# Tuning a minibinder against a soluble lytic murein transglycosylase-like protein

The target is a soluble lytic murein transglycosylase-like protein from Hyphomicrobiales.

Target sequence: MRPALVLTLLLAAGSAHATTTGTPDVAPLCEPVEAGLVRKLVEEEATKQGVDAKLALAIVDQESANGARVNSDKNARGPMQLIPGTAAMYKVKDICDPAENIRGGVAFLKDLAAEFGGNIFLILSAYNAGPGRVYDAKGVPPISETVRYVATVANSYYGFDNSLKGGSRSGASRKKATAAQEPDASRTDASGQKWIGGSVLYVD

Starting binder: MTKEEKAREVLEKAKERYEEILKEEDEEIAEKAIIKLFADAFNKMPENGEEMQKILLQVIALFFDYFDR

In silico complex, binder last:
């Protein structure tokens, strides 16, 4: 049995509840960091710790725009958006110092990669929502923020050209919804896999 | 059917499902239902399903473009 399964990493859980107590536990505000420096530090730290550098770079881009946005409303700080509890867990002394913040973030990512067996979707879910929520859901949690995060970072990680960054609403035509319908939830696709009628994306 | 055609078909079904729920529920309930379907799809993704991963990720991205307008 895995005693590490009870490890409650506070990263994403803290993003959900740290500010509601009214207690002044708010982490100090950090200064933005140059993107080139952030990417360099992330790549170096991922290599040092034996973590997939491409994944770490995709995460830091989503978390802080490579250091441009380092203070969240949910008390996350620095290039890799650590909350104070996670920073303490990984012995980050100055959450605003880019090198320390990135070392802690990469260390957190390393532990998640080991815990979830390299499953990118679960690793990203746990980075965003906390591993506790991944265990509770027995997978990717049905949380809008988390599903968006997983899709965005995974697209970047795999290099798919999906327009998540510029996601313009005006590009979609609304008036065609009546023409392409008639879903047959009892049918399977050409390979015998079930269509997504009532359950949008059952694949296998 | 091409993979792009399959992704487009899946996207339209997701939009249709969302709009159907909206006829009887509010936006929060409709979104939650679609988010659950996306999460379920991630959880059922086979380890060697790289092409299905591409389709899923594309559909989700395009759906949120539609939803967020």
């Amino acid at each position: 049995m895995r005693p590490a399964l009870v490890l409650t990493l506070l990263l994403a859980a803290g993003s959900a509840h740290a500010t509601t107590t009214g207690t002044p536990d708010v982490a100090p505000l950090c200064e933005p960091v140059e993107a080139g420096l952030v990417r360099k530090l992330v790549e170096e730290e991922a290599t040092k710790q034996g973590v997939d550098a491409k994944l770490a770079l995709a995460i830091v881009d989503q978390e802080s725009a490579n250091g441009a946005r380092v203070n969240s409303d949910k008390n996350a700080r620095g290039p890799m958006q650590l909350i104070p509890g996670t920073a303490a867990m990984y012995k980050v002394k100055d959450i605003c110092d880019p090198a320390e913040n990135i070392r802690g973030g990469v260390a957190f990512l390393k532990d998640l990669a080991a815990e979830f067996g390299g499953n990118i979707f679960l690793i990203l879910s746990a980075y965003n929502a906390g591993p506790g929520r991944v265990y509770d859901a027995k997978g990717v949690p049905p949380i809008s923020e988390t599903v968006r995060y997983v899709a965005t970072v995974a697209n970047s990680y795999y290099g798919f050209d999906n327009s998540l960054k510029g996601g313009s609403r005006s590009g979609a035509s609304r008036k065609k919804a009546t023409a392409a319908q008639e879903p047959d939830a009892s049918r399977t696709d050409a390979s015998g896999q079930k269509w997504i009628g009532g359950s949008v994306l059952y694949v296998d | 059917m091409t993979k792009e055609e399959k992704a487009r078909e899946v996207l339209e079904k997701a939009k249709e499902r969302y709009e159907e729920i909206l006829k009887e529920e509010d936006e929060e309930i409709a979104e939650k239902a679609i988010i659950k379907l996306f999460a379920d799809a991630f959880n059922k993704m086979p380890e060697n399903g790289e092409e299905m991963q591409k389709i899923l990720l594309q559909v989700i991205a395009l759906f949120f473009d539609y939803f967020d307008r």

None of these binders has been made or tested, so every structure and outcome here is a computed prediction.

## The third helix and its neighbours

We begin by changing the binder's alanine 61 to leucine. The alanine, on helix 3, rests against the target's Asn162 and Leu164. The design ranks higher and becomes the current lead. Leu61 meets the target's Ala151, Thr152 and Asn155, probably filling space that a methyl group cannot reach.

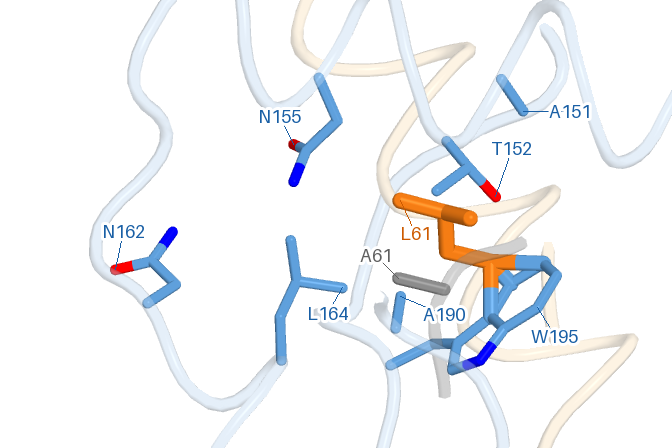
Alanine 61 to leucine near the target's Ala151, Thr152 and Asn155, with the old side chain gray, the new one orange and target residues blue. These views use one predicted model apiece and draw its polar contacts as dashes; some don't hold up in repeat predictions, and the text doesn't count them.

Round two combines valine 10 to phenylalanine, glutamine 58 to glutamate and aspartate 68 to glutamate. These positions respectively touch the target's Val200, graze Asn162 and form a salt bridge with Arg148. The combination ranks lower. Glu58 gains hydrogen bonds to the target's Ser163 and Leu164, and the bridge survives, but Phe10 loses contact, which may be the cost.

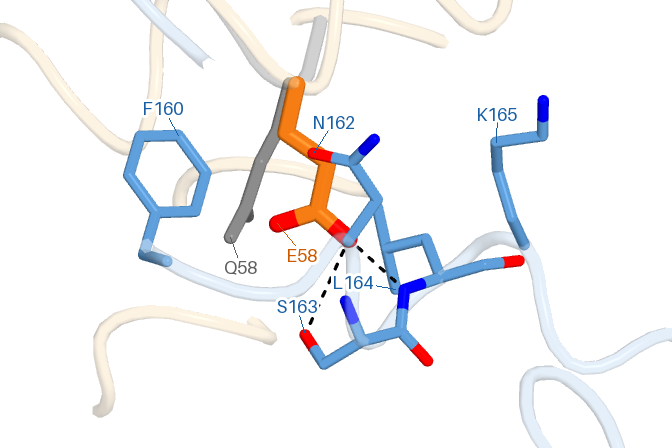
Glutamine 58 to glutamate beside the target's Asn162, Ser163 and Leu164.

Next come isoleucine 35 to alanine, phenylalanine 38 to serine, aspartate 65 to asparagine and aspartate 68 to phenylalanine. Ile35 covers the target's Pro142 to Ser144 and Val147, Phe38 meets Val147 and Val200, Asp65 is free, and Asp68 pairs with Arg148. This is predicted to be very damaging. Ala35 keeps only the target's Ser144, Ser38 only Val147, and the salt bridge disappears. Nonpolar coverage and charge pairing may both matter.

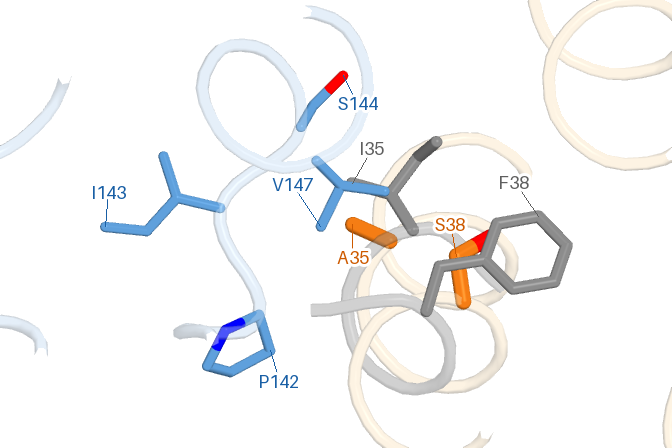
Isoleucine 35 to alanine and phenylalanine 38 to serine, by the target's Pro142, Ile143, Ser144 and Val147.

Round four changes leucine 37 to isoleucine, at a helix 2 position clear of the target. The substitution is predicted to be tolerated, and the lead stays. Ile37 makes no lasting contact either.

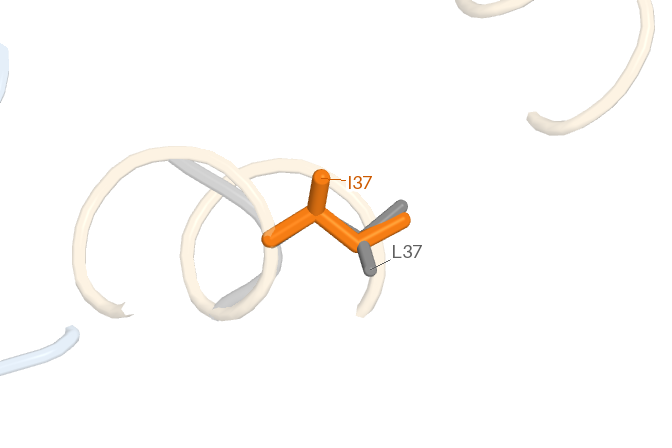
Leucine 37 to isoleucine, with no target residue close enough to draw.

Now take aspartate 65 to proline, another position without a lasting contact. The design ranks much lower. Pro65 touches nothing, and the binder's Glu31 loses its hydrogen bond to the target's Ser144. Proline lacks the backbone hydrogen a helix needs, so it probably distorts helix 3.

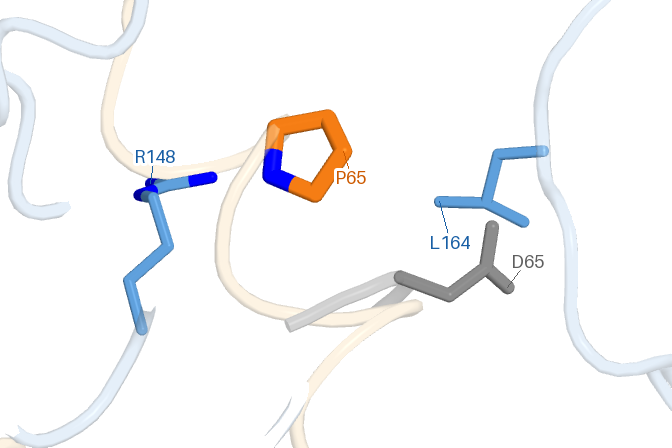
Aspartate 65 to proline near the target's Arg148 and Leu164.

Round six brings valine 10 to phenylalanine, phenylalanine 38 to methionine, glutamate 50 to aspartate and isoleucine 60 to lysine. Val10 and Phe38 share the target's Val200, Phe38 also meets Val147, Glu50 is free, and Ile60 touches Ala151. The prediction is severe damage. The binder docks differently, with Lys60 bonding to the backbone of the target's Asp161. A charge may be unwelcome against the target's Ala151, though the Val200 contacts vanish too.

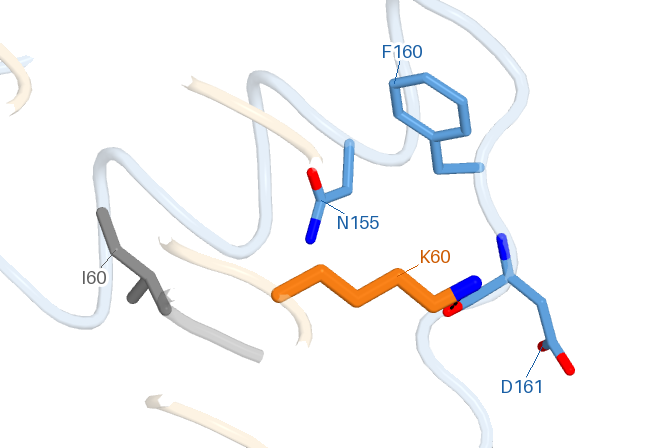
Isoleucine 60 to lysine near the target's Asn155, Phe160 and Asp161.

## Around the target's Phe121 and Phe160

Round seven makes isoleucine 35 to threonine, glutamate 47 to leucine, glutamine 53 to methionine and lysine 54 to glutamate. Ile35 lies along the target's Pro142 to Val147, and Glu47 is free. Gln53 touches the target's Phe121 and hydrogen-bonds to Tyr158, while Lys54 touches Phe160.

The set is predicted to be advantageous and becomes the current lead. Leu47 reaches the target's Asn119 and Phe121, Met53 spans Phe121, Tyr158 and Phe160, and Thr35 and Glu54 keep most of the old contacts. Nonpolar cover for those rings plausibly helps, but no substitution is isolated.

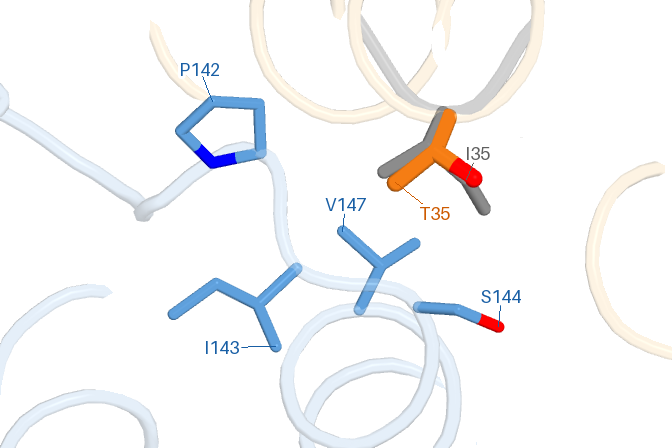
Isoleucine 35 to threonine beside the target's Pro142, Ile143, Ser144 and Val147.

Then we have glutamate 4 to lysine, glutamate 50 to tyrosine, glutamate 54 to lysine and phenylalanine 67 to isoleucine. Glu4 touches the target's Leu164, Glu50 brushes Phe160, Glu54 rests on it, and Phe67 skims Arg148. The result ranks far below the lead. Tyr50 reaches the target's Phe160 and Pro183, but the binder's positions 4 and 58 release Leu164, and Ile60 releases Val147. Those losses may outweigh the gain.

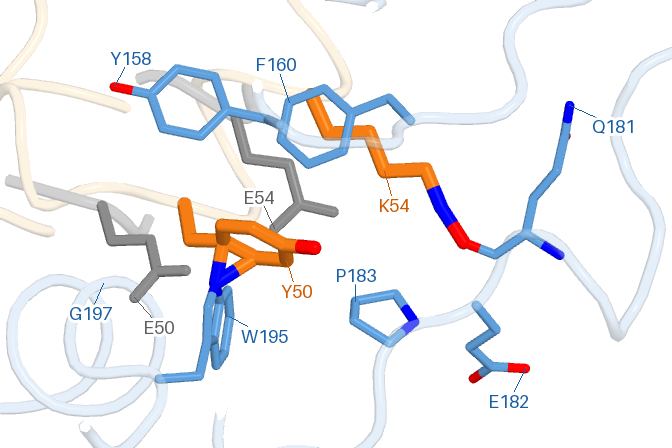
Glutamate 50 to tyrosine and glutamate 54 to lysine, near the target's Tyr158, Phe160 and Pro183.

Round nine is proline 46 to isoleucine, in the loop between helices 2 and 3, where the proline just brushes the target's Trp195. This ranks much lower. Ile46 makes only glancing contacts, which do not explain the drop. Perhaps proline helps shape the turn.

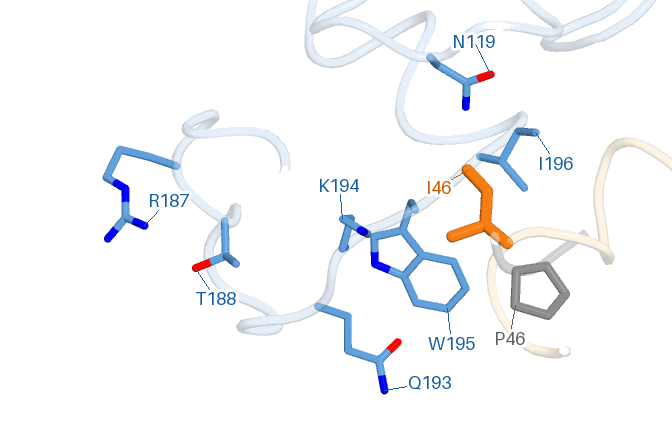
Proline 46 to isoleucine near the target's Asn119, Lys194 and Trp195.

## The second helix and its flanking contacts

Lysine 36 to glutamate reverses a charge lying against the target's Pro142. The ranking holds about level, and the lead is unchanged. Glu36 keeps the contact, suggesting that the side chain's carbon stem matters more than its charge.

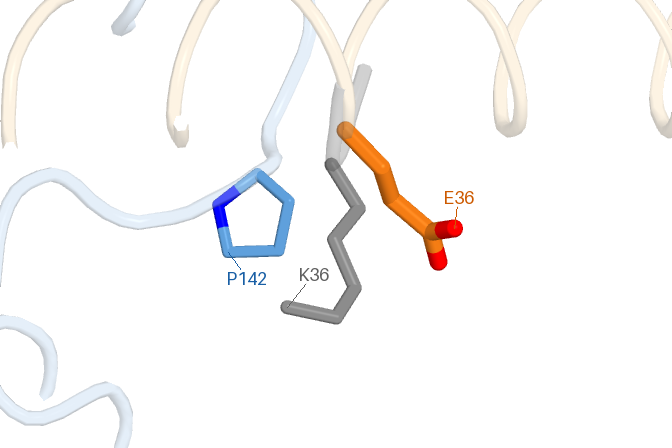
Lysine 36 to glutamate beside the target's Pro142.

Round eleven joins alanine 7 to glycine, alanine 14 to valine and phenylalanine 42 to leucine. Ala7 touches the target's Leu164, Ala14 is away from the interface, and Phe42 sits among Phe121, Val140, Val150 and Ala151. Together they are predicted to be highly damaging. The binder adopts another orientation, Gly7 loses contact, and Leu42 keeps only the target's Phe121 and Val140. Glycine and valine both suit helices less well than alanine, so helix 1 could be responsible.

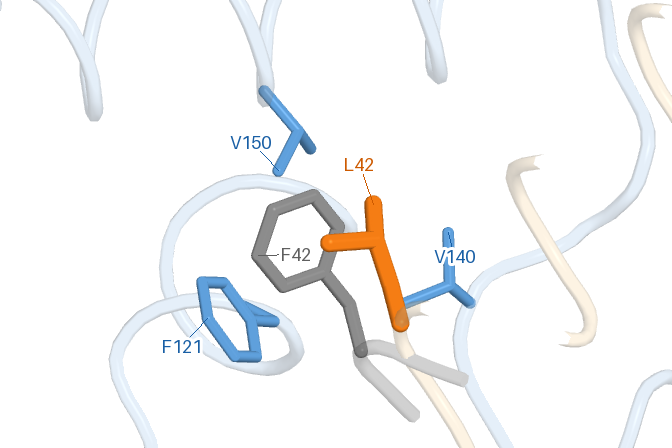
Phenylalanine 42 to leucine among the target's Phe121, Val140 and Val150.

Next are threonine 35 to isoleucine, proline 46 to glutamate, glutamine 58 to glutamate and leucine 62 to glutamate. The old residues respectively meet the target's Pro142 region, Trp195 (faintly), Leu164 and Lys165. The set is predicted to be tolerated and does not replace the lead. Ile35 regains the target's Ser144, and Glu58 bonds to the Ser163 and Leu164 backbone, without net benefit. Proline 46 is evidently replaceable here, so round nine may reflect a problem with isoleucine itself.

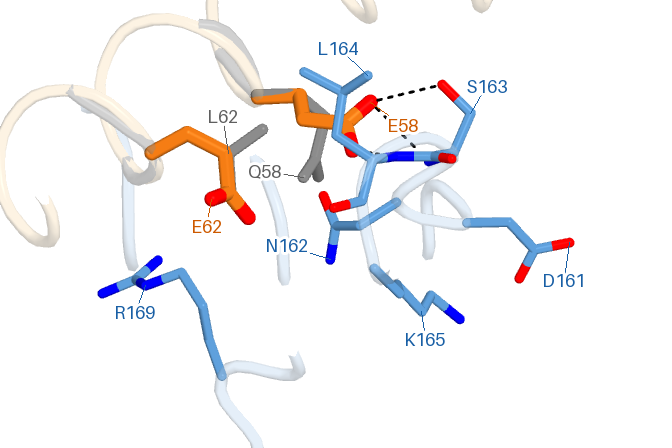
Glutamine 58 to glutamate and leucine 62 to glutamate, along the target's Asn162 to Lys165.

Round thirteen tries phenylalanine 42 to methionine, leucine 47 to isoleucine, methionine 53 to glutamate and glutamate 54 to lysine. The first three all touch the target's Phe121, and the last two touch Phe160. The design ranks far lower. It docks differently, with Glu53 leaving the target's Phe121 and Lys54 leaving Phe160. Putting a carboxylate among aromatic rings is one likely penalty.

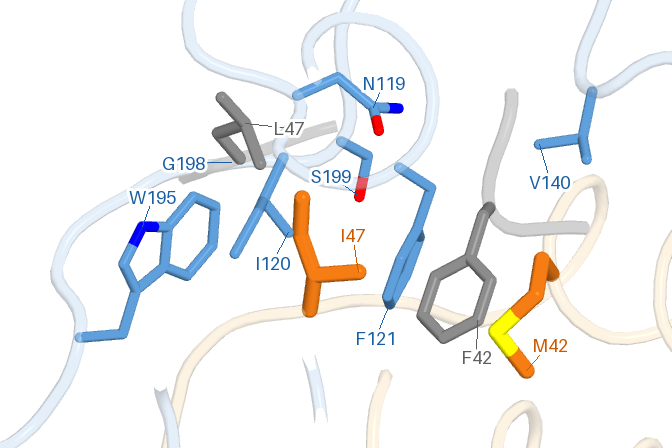
Leucine 47 to isoleucine and phenylalanine 42 to methionine, near the target's Asn119, Phe121 and Val140.

Now consider phenylalanine 42 to leucine, glutamate 50 to leucine and phenylalanine 67 to leucine. Phe42 occupies its site by the target's Phe121 and Val140, while Glu50 and Phe67 only graze Phe160 and Arg148, respectively. This design ranks higher, and we carry it forward as the current lead.

Leu50 settles against the target's Tyr158 and Phe160, Leu42 gives up Val150 and Ala151, and Leu67 is free. The added aromatic coverage may explain the gain. Leu42 also appeared in round eleven, which points suspicion at its companions there.

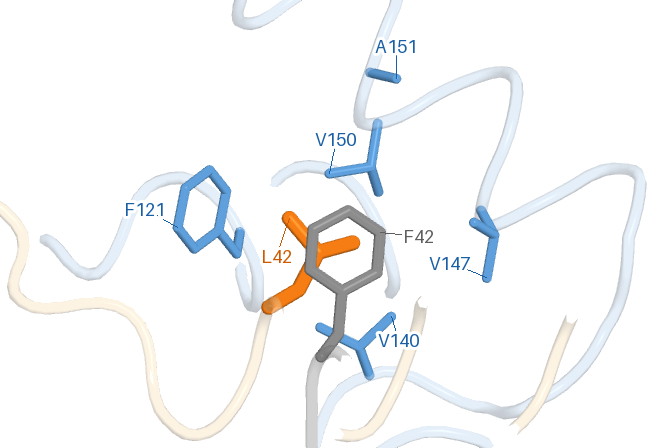
Phenylalanine 42 to leucine, with the target's Phe121, Val140, Val147, Val150 and Ala151.

Round fifteen introduces lysine 3 to leucine, leucine 42 to tryptophan, glutamine 58 to tyrosine and phenylalanine 64 to tryptophan. Lys3 is free, Leu42 touches the target's Phe121 and Val140, Gln58 touches Leu164, and Phe64 meets Ser144 and Arg148. Heavy damage is predicted. The new rings add contacts, yet the binder's Glu31, Asn43 and Leu47 all lose some. The extra bulk may lever neighbours away.

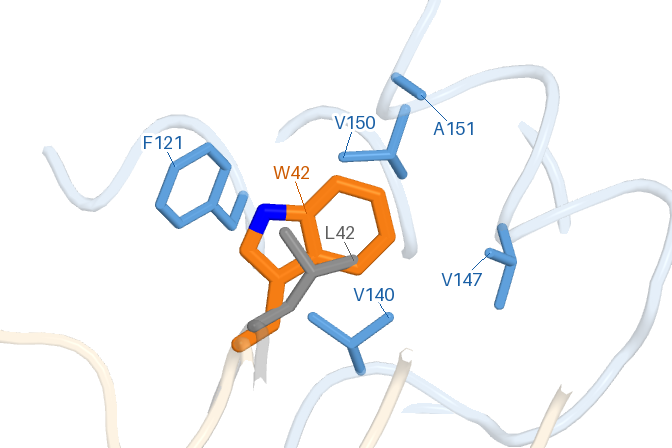
Leucine 42 to tryptophan among the target's Phe121, Val140, Val147, Val150 and Ala151.

We turn to lysine 3 to threonine, leucine 37 to valine, leucine 42 to phenylalanine and asparagine 43 to tryptophan. The first two are clear of the target. Leu42 touches the target's Phe121 and Val140, and Asn43 hydrogen-bonds to the Val140 backbone. The variant ranks lower. Phe42 regains the target's Val150, but Trp43 and Leu47 lose contact. The missing backbone bond is a plausible cause.

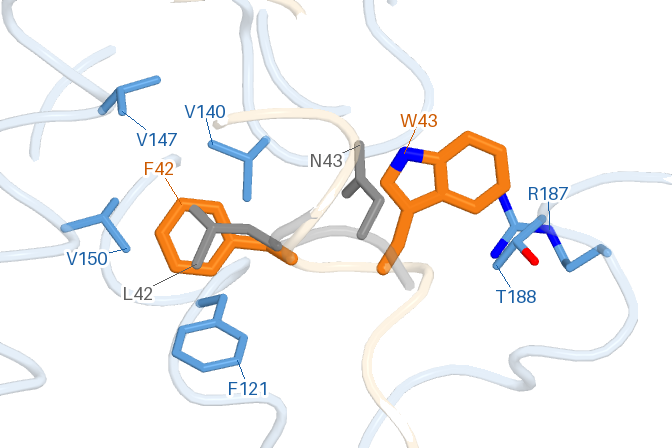
Asparagine 43 to tryptophan and leucine 42 to phenylalanine, near the target's Phe121, Val140 and Val150.

## The target's helix from Ser144 to Asn155

Glutamate 31 to arginine replaces a residue that hydrogen-bonds to the target's Ser144. It is predicted to be tolerated, leaving the lead in place. Arg31 has no lasting contact, so that bond seems dispensable and is unlikely to explain round five.

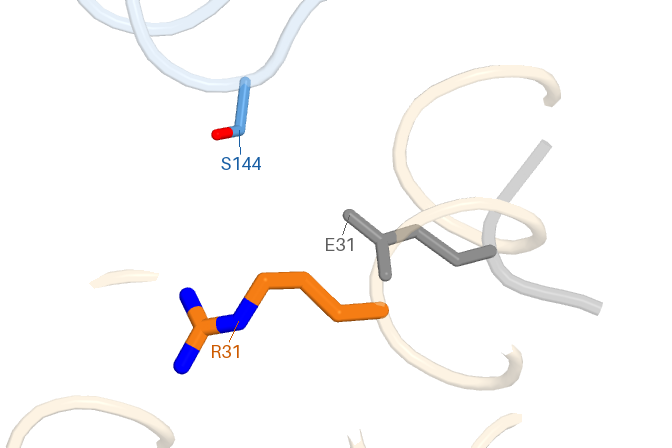
Glutamate 31 to arginine near the target's Ser144.

Round eighteen combines glutamate 9 to threonine, leucine 50 to isoleucine, glutamate 54 to proline and leucine 61 to aspartate. Glu9 is free, and Leu50 covers the target's Tyr158 and Phe160. Glu54 touches the target's Phe160 and bonds to Ser163, while Leu61 meets Ala151, Thr152 and Asn155. The set is predicted to be damaging. Asp61 trades its packing for a salt bridge with the target's Lys165, Ile50 and Leu47 disengage, and Pro54 may strain its helix. The new bridge apparently cannot compensate.

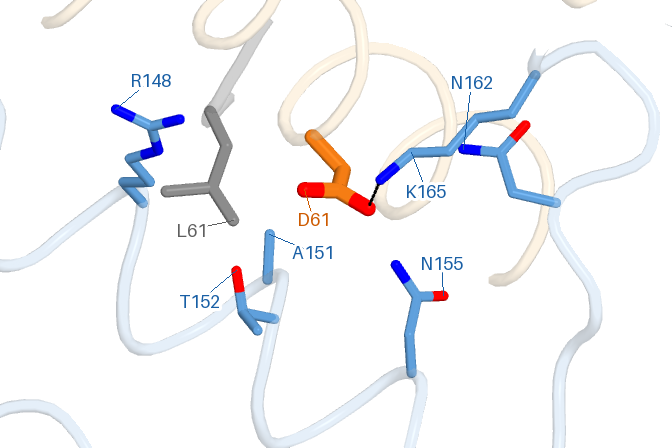
Leucine 61 to aspartate near the target's Ala151, Thr152, Asn155 and Lys165.

## What the target asks of a binder

The best design comes from round fourteen and carries the substitutions of rounds one, seven and fourteen. It ranks far above the start, with a confidently predicted interface.

Final binder: MTKEEKAREVLEKAKERYEEILKEEDEEIAEKAITKLFADALNKMPLNGLEMMEILLQVILLFFDYLDR

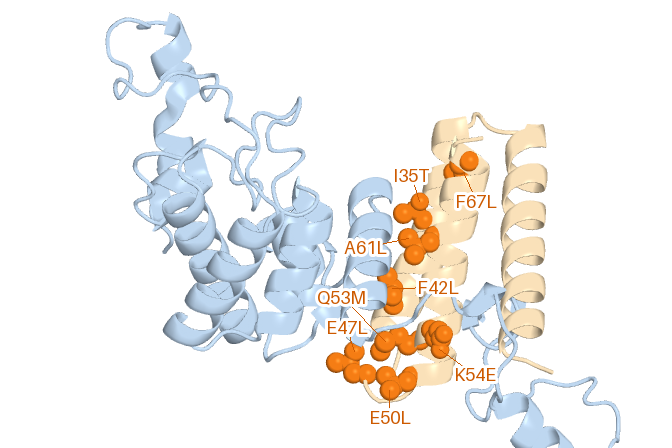
The final complex, with the target pale blue, the binder pale orange and side chains that differ from the start as orange spheres.

The predictions favor nonpolar side chains on two adjoining surfaces. The binder's Leu42, Leu47, Leu50 and Met53 cover the target's Phe121, Tyr158 and Phe160. The binder's Leu57, Ile60 and Leu61 lie along the target's helix from Val147 to Asn155. Of these, only Leu61 has its benefit shown in isolation.

Around that core, the favored designs keep threonine or isoleucine at binder position 35, Asn43 bonded to the target's Val140 backbone, and acidic residues near the target's Arg148. Charge at binder positions 31 and 36 appears flexible.

The predictions argue against proline in helix 3 and isoleucine at position 46. More tentatively, they disfavor charges at 53, 60 and 61, shrinking 35 and 38 together, and crowding the interface with tryptophans. Added contacts appear worthwhile only when the surrounding ones stay in place.